Student: A tryptophan on a strand of the target lies against both a strand and a helix of the binder. What surrounds it? The target is the molybdopterin synthase catalytic subunit from Alphaproteobacteria, and the design is an 80-residue minibinder.

Target: MIELVERSIDPARLLTAFAERVAGAGAMVSFTGIVRGEAGKGVEALFLDHAPVLTAREIERAAAEARDRWRLVGSCIVHRVGRIGVGETVVFAATAAAHRREAFEACDFLVDFLKTDAPFWKKEIRRSGEAWIEPSKRDYGDRDRWR

Starting design: MAIRVHLAREVEEEDGRRVLVIYLMVASDEGVAVEEVRLAEGASPEEKESAKRSLKEFLKANGVDEEVQEELMKIIEKLI

Here is the predicted structure of the unmutated complex.
């Protein structure tokens, strides 16, 4: 299941629903991403823009790749778009497989994709103004592990 | 033919001035095509329009469907 939503998301409810859909899997791994404020920078929110058709298409392609590579029983990605306040959940990602290694690796792969290659354009909203931001050098390094 | 498109924004420094770089890459079974436009700090409206036109023509020339072209041009408008 893949959703792009402006509304707030509840990771606990998403995890419970996912567990019901993948009953019989040997392992389930989930990730919850939360917007952090950096001390002293006055960050109030993150704005995520996207290309609705392209972004959905690219996330679906990445999920299909993960499913085939790790033989997943199921996967789930719910990602927010628009304005997301500090402390709010921005993304929930989950994978299920017969064994833990596959579930861990696939979830890690999907999160790395979402932080780098997924067509999102991120803007920090600060008390002092707004700034477009890029994935970090670390984010690209983490993504490159899967190549 | 599976077409993948990547759009990135970078800020560089040249001769003590900020330069905005918009980078497009289109990958397909035929290969990889790249287009880059550069806008110095204080670029005129005319320079910005020329850059947008170049990026739009690149997307079209490389087989990106019209719906995705429109979506990406809306993003580019905000980035420039």
């Amino acid at each position: 299941m893949i959703e792009l939503v402006e509304r707030s998301i509840d990771p606990a409810r998403l995890l419970t629903a996912f567990a019901e859909r993948v009953a019989g899997a040997g392992a389930m791994v989930s990730f919850t991403g939360i917007v952090r404020g950096e001390a002293g920078k006055g960050v109030e929110a993150l704005f995520l823009d996207h290309a609705p058709v392209l972004t959905a298409r690219e996330i679906e392609r990445a999920a299909a790749e993960a499913r085939d590579r790790w033989r997943l029983v199921g996967s789930c990605i719910v990602h927010r778009v628009g304005r997301i306040g500090v402390g709010e959940t921005v993304v929930f990602a989950a994978t299920a497989a017969a064994h833990r290694r596959e579930a861990f690796e696939a979830c890690d792969f999907l999160v790395d994709f979402l932080k780098t290659d997924a067509p999102f354009w991120k803007k920090e909203i600060r008390r002092s103004g707004e700034a477009w931001i890029e994935p970090s050098k670390r984010d690209y390094g983490d993504r490159d592990r899967w190549r | 033919m599976a077409i993948r498109v990547h759009l990135a924004r970078e800020v560089e420094e040249e001769d003590g001035r900020r330069v905005l770089v918009i980078y497009l890459m289109v990958a397909s079974d035929e290969g990889v095509a790249v287009e880059e436009v550069r806008l110095a700090e204080g670029a005129s409206p005319e320079e910005k329009e020329s850059a947008k036109r170049s990026l739009k023509e690149f997307l079209k020339a490389n087989g990106v469907d019209e719906e995705v072209q429109e979506e990406l041009m809306k993003i580019i408008e905000k980035l420039i």

Tutor: That is target W121. The site also includes W132, a helical patch around V53 and L54, and charged residues such as D49 and R57. Every structure and outcome here comes from computational prediction, not measurement.

Student: Round one is E71I. Binder E71 lies against target A51, P52 and V53 and hydrogen-bonds to the backbone of V53 and L54. Better binder, worse, or equivalent?

Tutor: Far worse, by prediction. No reliable binding arrangement emerges, probably because isoleucine's side chain cannot accept those hydrogen bonds.

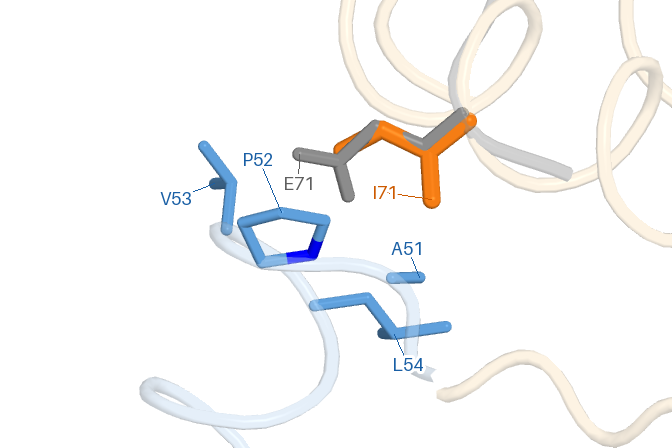
E71I overlaid on the earlier pose near target A51, P52, V53 and L54, with the old side chain gray, the new one orange and target residues blue. Throughout, dashed lines are the polar contacts of just the one model drawn; a bond that most other predictions lack is treated as absent in the text.

Student: Round two pairs A43T, at a loop position without steady target contact, with V68T, where valine touches target L54. Any binding benefit?

Tutor: None; it is a large predicted liability. Binder T43 stays out of contact, while T68 still touches L54 and hydrogen-bonds to target R57. A hydroxyl may suit that greasy patch poorly, but neither substitution is isolated.

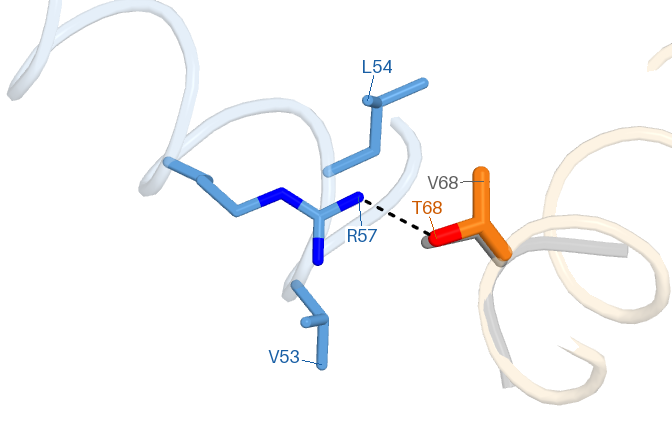
V68T beside target V53, L54 and R57.

Student: Round three, E71Y, again replaces the glutamate that holds the target backbone. Would ordering it give me a better binder?

Tutor: No, expect a far worse one, with no dependable pose. Tyrosine can hydrogen-bond, but its bulky ring probably cannot fit where the carboxylate does.

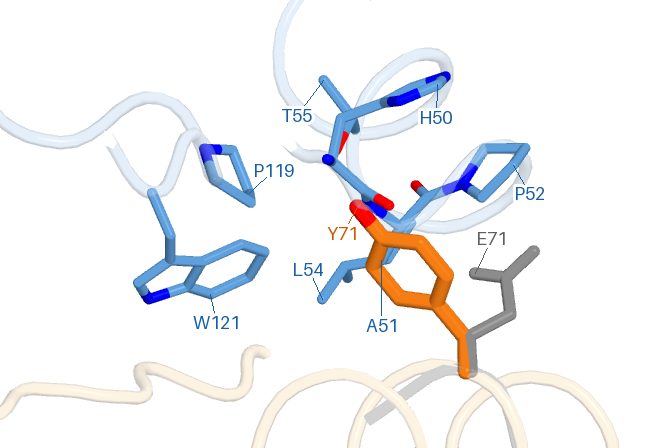
E71Y overlaid on the earlier pose near target A51, P52, L54 and W121.

Student: In round four, how do R9M and E67S change binding? Binder R9, on the first strand, rests on target W132; E67, on the second helix, meets target V53.

Tutor: They erode predicted binding. M9 keeps W132 and adds a backbone hydrogen bond to target E134, while S67 only grazes V53. Lost packing could matter, though either substitution may be responsible.

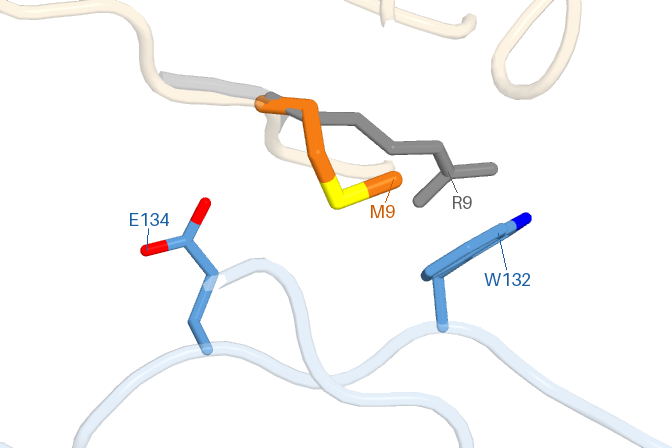
R9M beside target W132 and E134.

Student: Is round five's I75M bad news? That helix isoleucine sits against target D49 and W121.

Tutor: Yes, predicted binding is worse. M75 keeps both partners and also reaches target W132, so extra contact guarantees nothing. Perhaps a compact, branched side chain fits better than a long, flexible one.

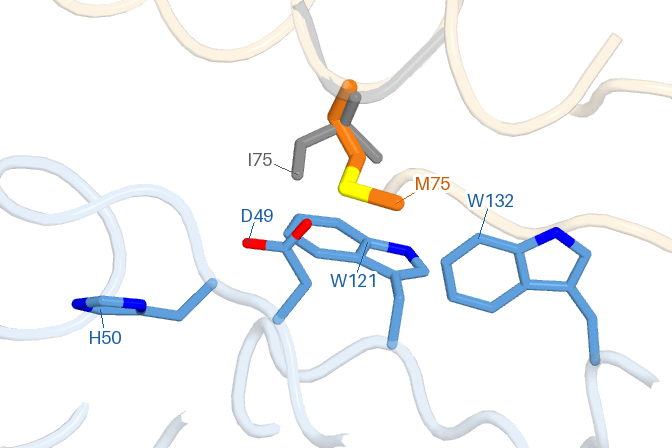
I75M among target D49, H50, W121 and W132.

Student: How do you rate round six, R9S, which shortens the residue lying on target W132?

Tutor: As a far worse binder in the prediction. Serine loses W132 and merely brushes target E134, suggesting this position needs enough hydrocarbon to cover an aromatic surface.

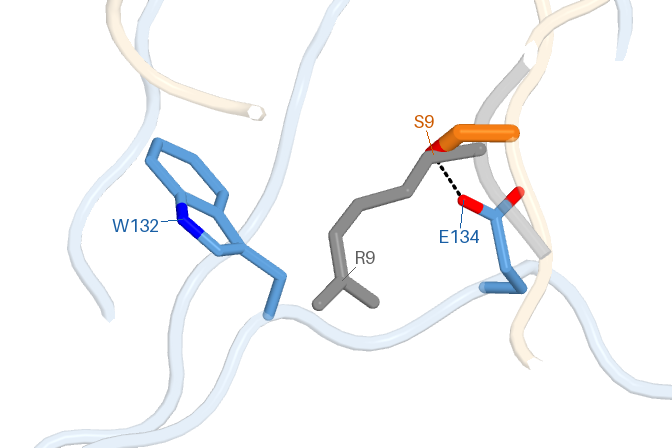
R9S near target W132 and E134.

Student: Round seven combines V68T, beside target L54, with L79R, where leucine touches target W132. Any gain?

Tutor: No, a large predicted loss. Both contacts persist and R79 forms a salt bridge with target D49, but the binder shifts. Its I3 meets target L54, and its R4 leaves target R61 to pair with D117, near the like-charged R143. Binder L7 loses its backbone hydrogen bond to target W121. That disruption may outweigh the new bridges, though I cannot assign it to one substitution.

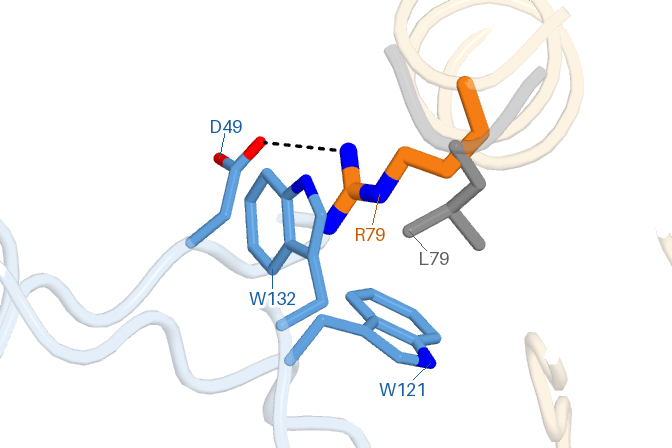
L79R beside target D49, W121 and W132.

Student: Round eight is Y23M, on the binder's second strand, with no steady target contact. Would ordering it improve on the start?

Tutor: Yes, it is predicted to bind better and becomes the current lead. M23 makes no steady contact either, so the contacts do not explain the gain.

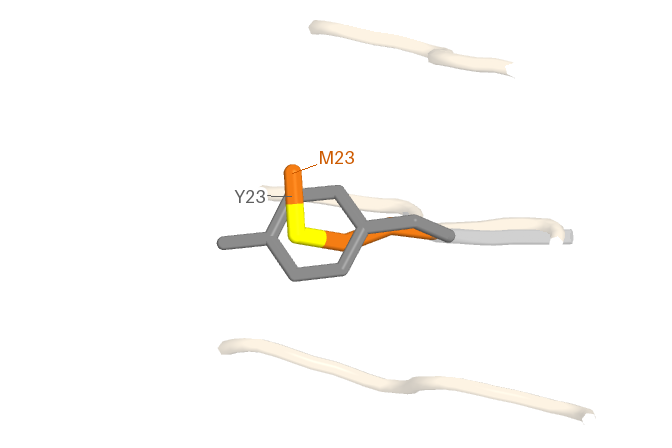
Y23M, with no target residue close enough to draw.

Student: What does round nine's D65E do to binding? That loop aspartate forms a salt bridge with target R57.

Tutor: It leaves predicted binding about as is, so the current lead keeps D65. Glutamate makes the same bridge, suggesting either length can deliver the charge.

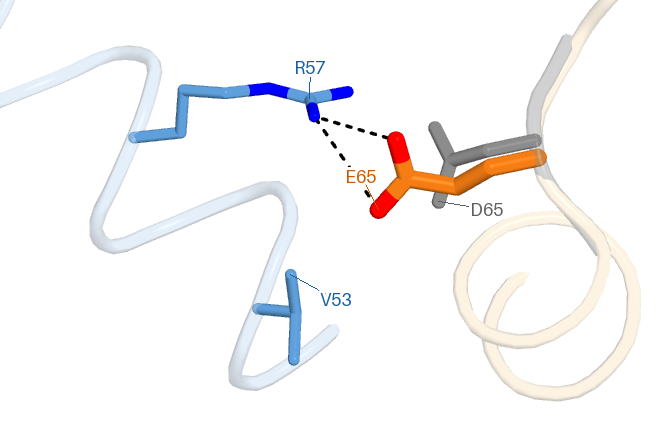
D65E near target V53 and R57.

Student: Round ten brings A2E, E10T and I75V. Binder A2 has no steady partner, E10 skims target E134, and I75 now touches target D49, H50 and W121. Bad news?

Tutor: No, good news: predicted binding improves, and all three join the current lead. E2 stays out of contact, T10 settles against E134, and V75 keeps only W121. Binder K78 gains packing with target D49 and W132, while binder R9 loses a salt bridge to E134. Removing an acid near E134 and trimming position 75 may both help, but their effects are not separated.

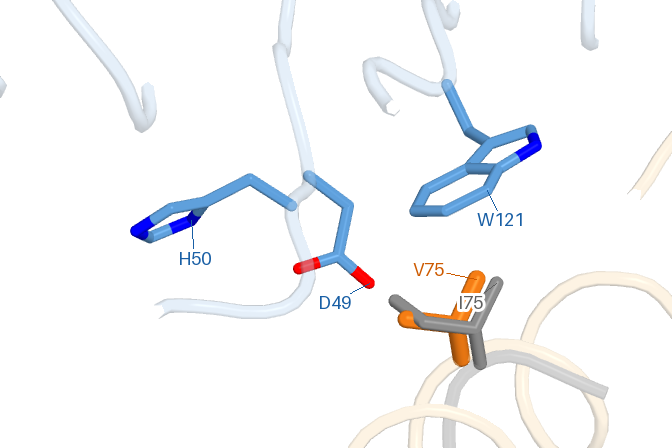
I75V beside target D49, H50 and W121.

Student: Round eleven has R9I, V68D and L79A. The old residues touch target W132, L54 and both tryptophans, respectively. Better, worse, or equivalent?

Tutor: Far worse as modelled, and the binder cannot be placed reliably. Charge against L54 and reduced cover for the tryptophans are both plausible causes.

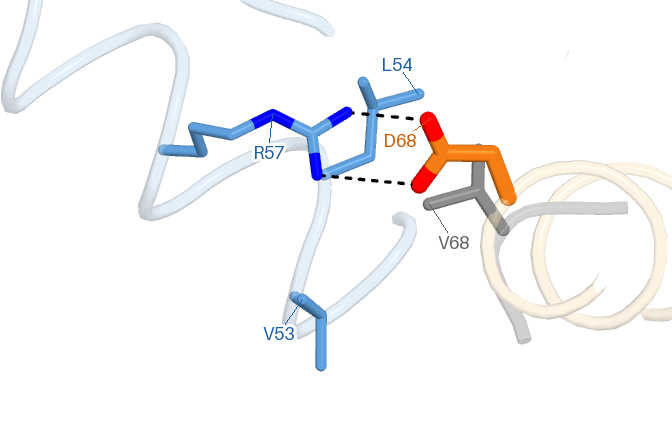
V68D near target V53, L54 and R57.

Student: Any benefit from round twelve, R9P, replacing the arginine on target W132?

Tutor: No real predicted benefit or harm, so R9 stays. Proline rests on target W121 instead, while binder K78 loses its packing and backbone hydrogen bond with W132, and binder L79 loses W121. Proline's ring may supply nonpolar contact that serine cannot, and the positive charge seems dispensable here.

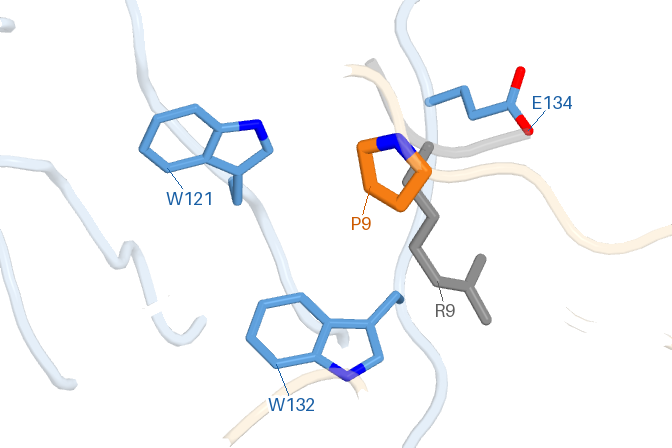
R9P among target W121, W132 and E134.

Student: Round thirteen, E67Q, neutralizes the glutamate against target V53. Would that order get me a better binder?

Tutor: No, expect a roughly equivalent one, and E67 stays. Glutamine still touches V53, so reach probably matters more than charge.

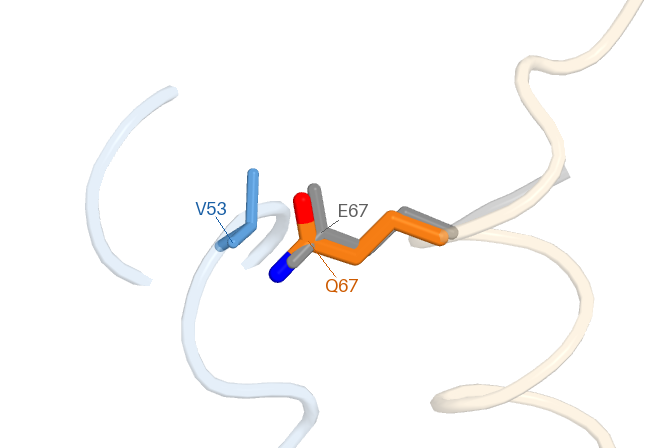
E67Q beside target V53.

Student: Round fourteen makes H6K and M23S, two strand positions without steady target contact. How does binding change?

Tutor: Predicted binding gets a boost, and both enter the current lead. K6 forms a salt bridge with target D117, despite the positive target residues R143 and R147 nearby. S23 has no steady partner, and binder K78 loses its packing on target W132. The bridge is a plausible cause, but M23S may contribute.

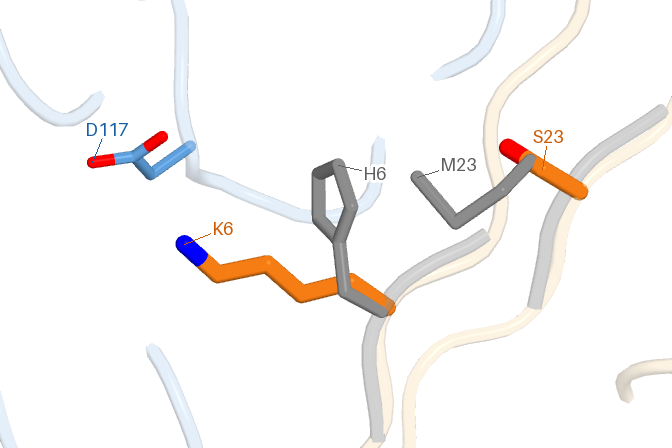
H6K and M23S, with target D117.

Student: Are R4N and V75S in round fifteen bad news? Binder R4 lies against target E58 and R61, forming a salt bridge with E58, and V75 touches target W121.

Tutor: Yes, very bad for predicted binding, with no trustworthy pose. Removing the bridging charge, putting a small polar group against W121, or both could explain it.

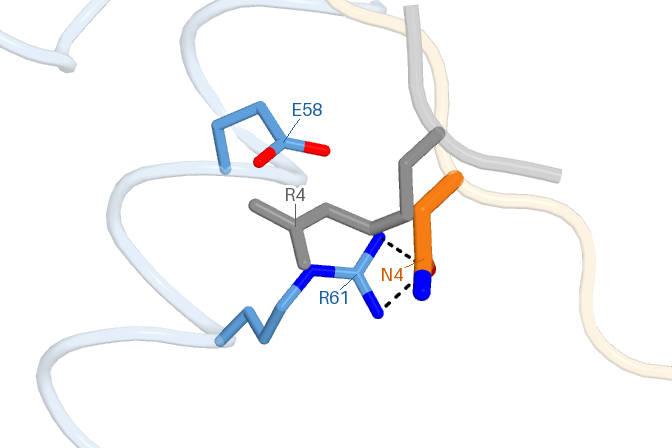
R4N near target E58 and R61.

Student: Round sixteen joins R4N with E71Y, replacing the partners of target E58 and of the V53 and L54 backbone. Your evaluation?

Tutor: A far worse predicted binder, in a different pose. N4 meets target F31, while Y71 touches target P11 and A12 and hydrogen-bonds to T32. Losing E71 may suffice, given round three; the share due to R4N is unknown.

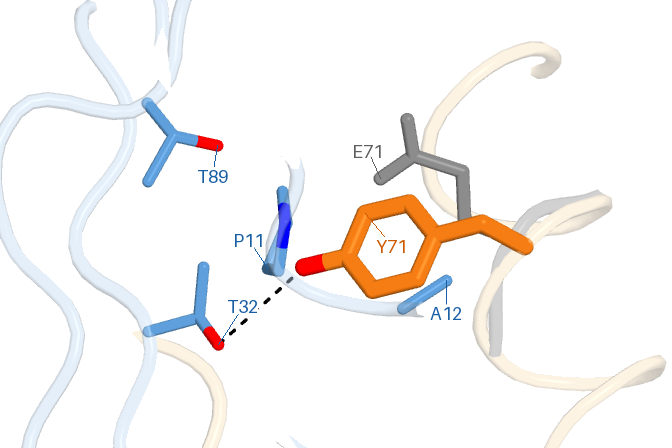
E71Y near target P11, A12, T32 and T89, with the old binder overlaid on the new pose.

Student: Which design comes out best overall?

Tutor: The one from round fourteen, carrying A2E, H6K, E10T, Y23S and I75V relative to the start. It is predicted to bind far better than the starting design, with a confidently modelled interface.

Final design: MEIRVKLARTVEEEDGRRVLVISLMVASDEGVAVEEVRLAEGASPEEKESAKRSLKEFLKANGVDEEVQEELMKVIEKLI

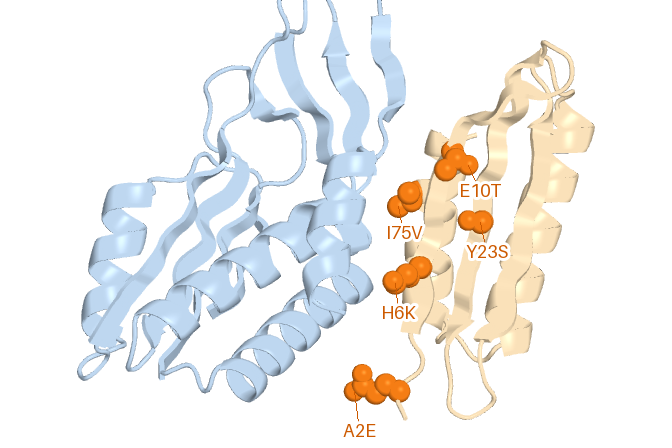
The whole final complex, with the target pale blue, the binder pale orange and side chains that differ from the start as orange spheres.

Student: So what does this target want from a binder?

Tutor: The predictions favor glutamate at binder position 71, hydrogen-bonded to the backbone of target V53 and L54. They favor nonpolar helix residues, binder V68, L72, V75 and L79, over target L54, W121 and W132, with position 75 compact and branched. Alongside, the binder's first strand makes backbone hydrogen bonds from L7 to target W121 and from V11 to target E134, and position 9 appears to need enough hydrocarbon to meet a tryptophan.

Around that core, the best design pairs binder R4, K6, D65 and K78 with target E58, D117, R57 and D49, respectively, and positions 65 and 67 tolerate conservative substitutions. The predictions disfavor isoleucine or tyrosine at 71, serine at 9, methionine at 75, and combinations that put polar side chains at 68, 75 or 79.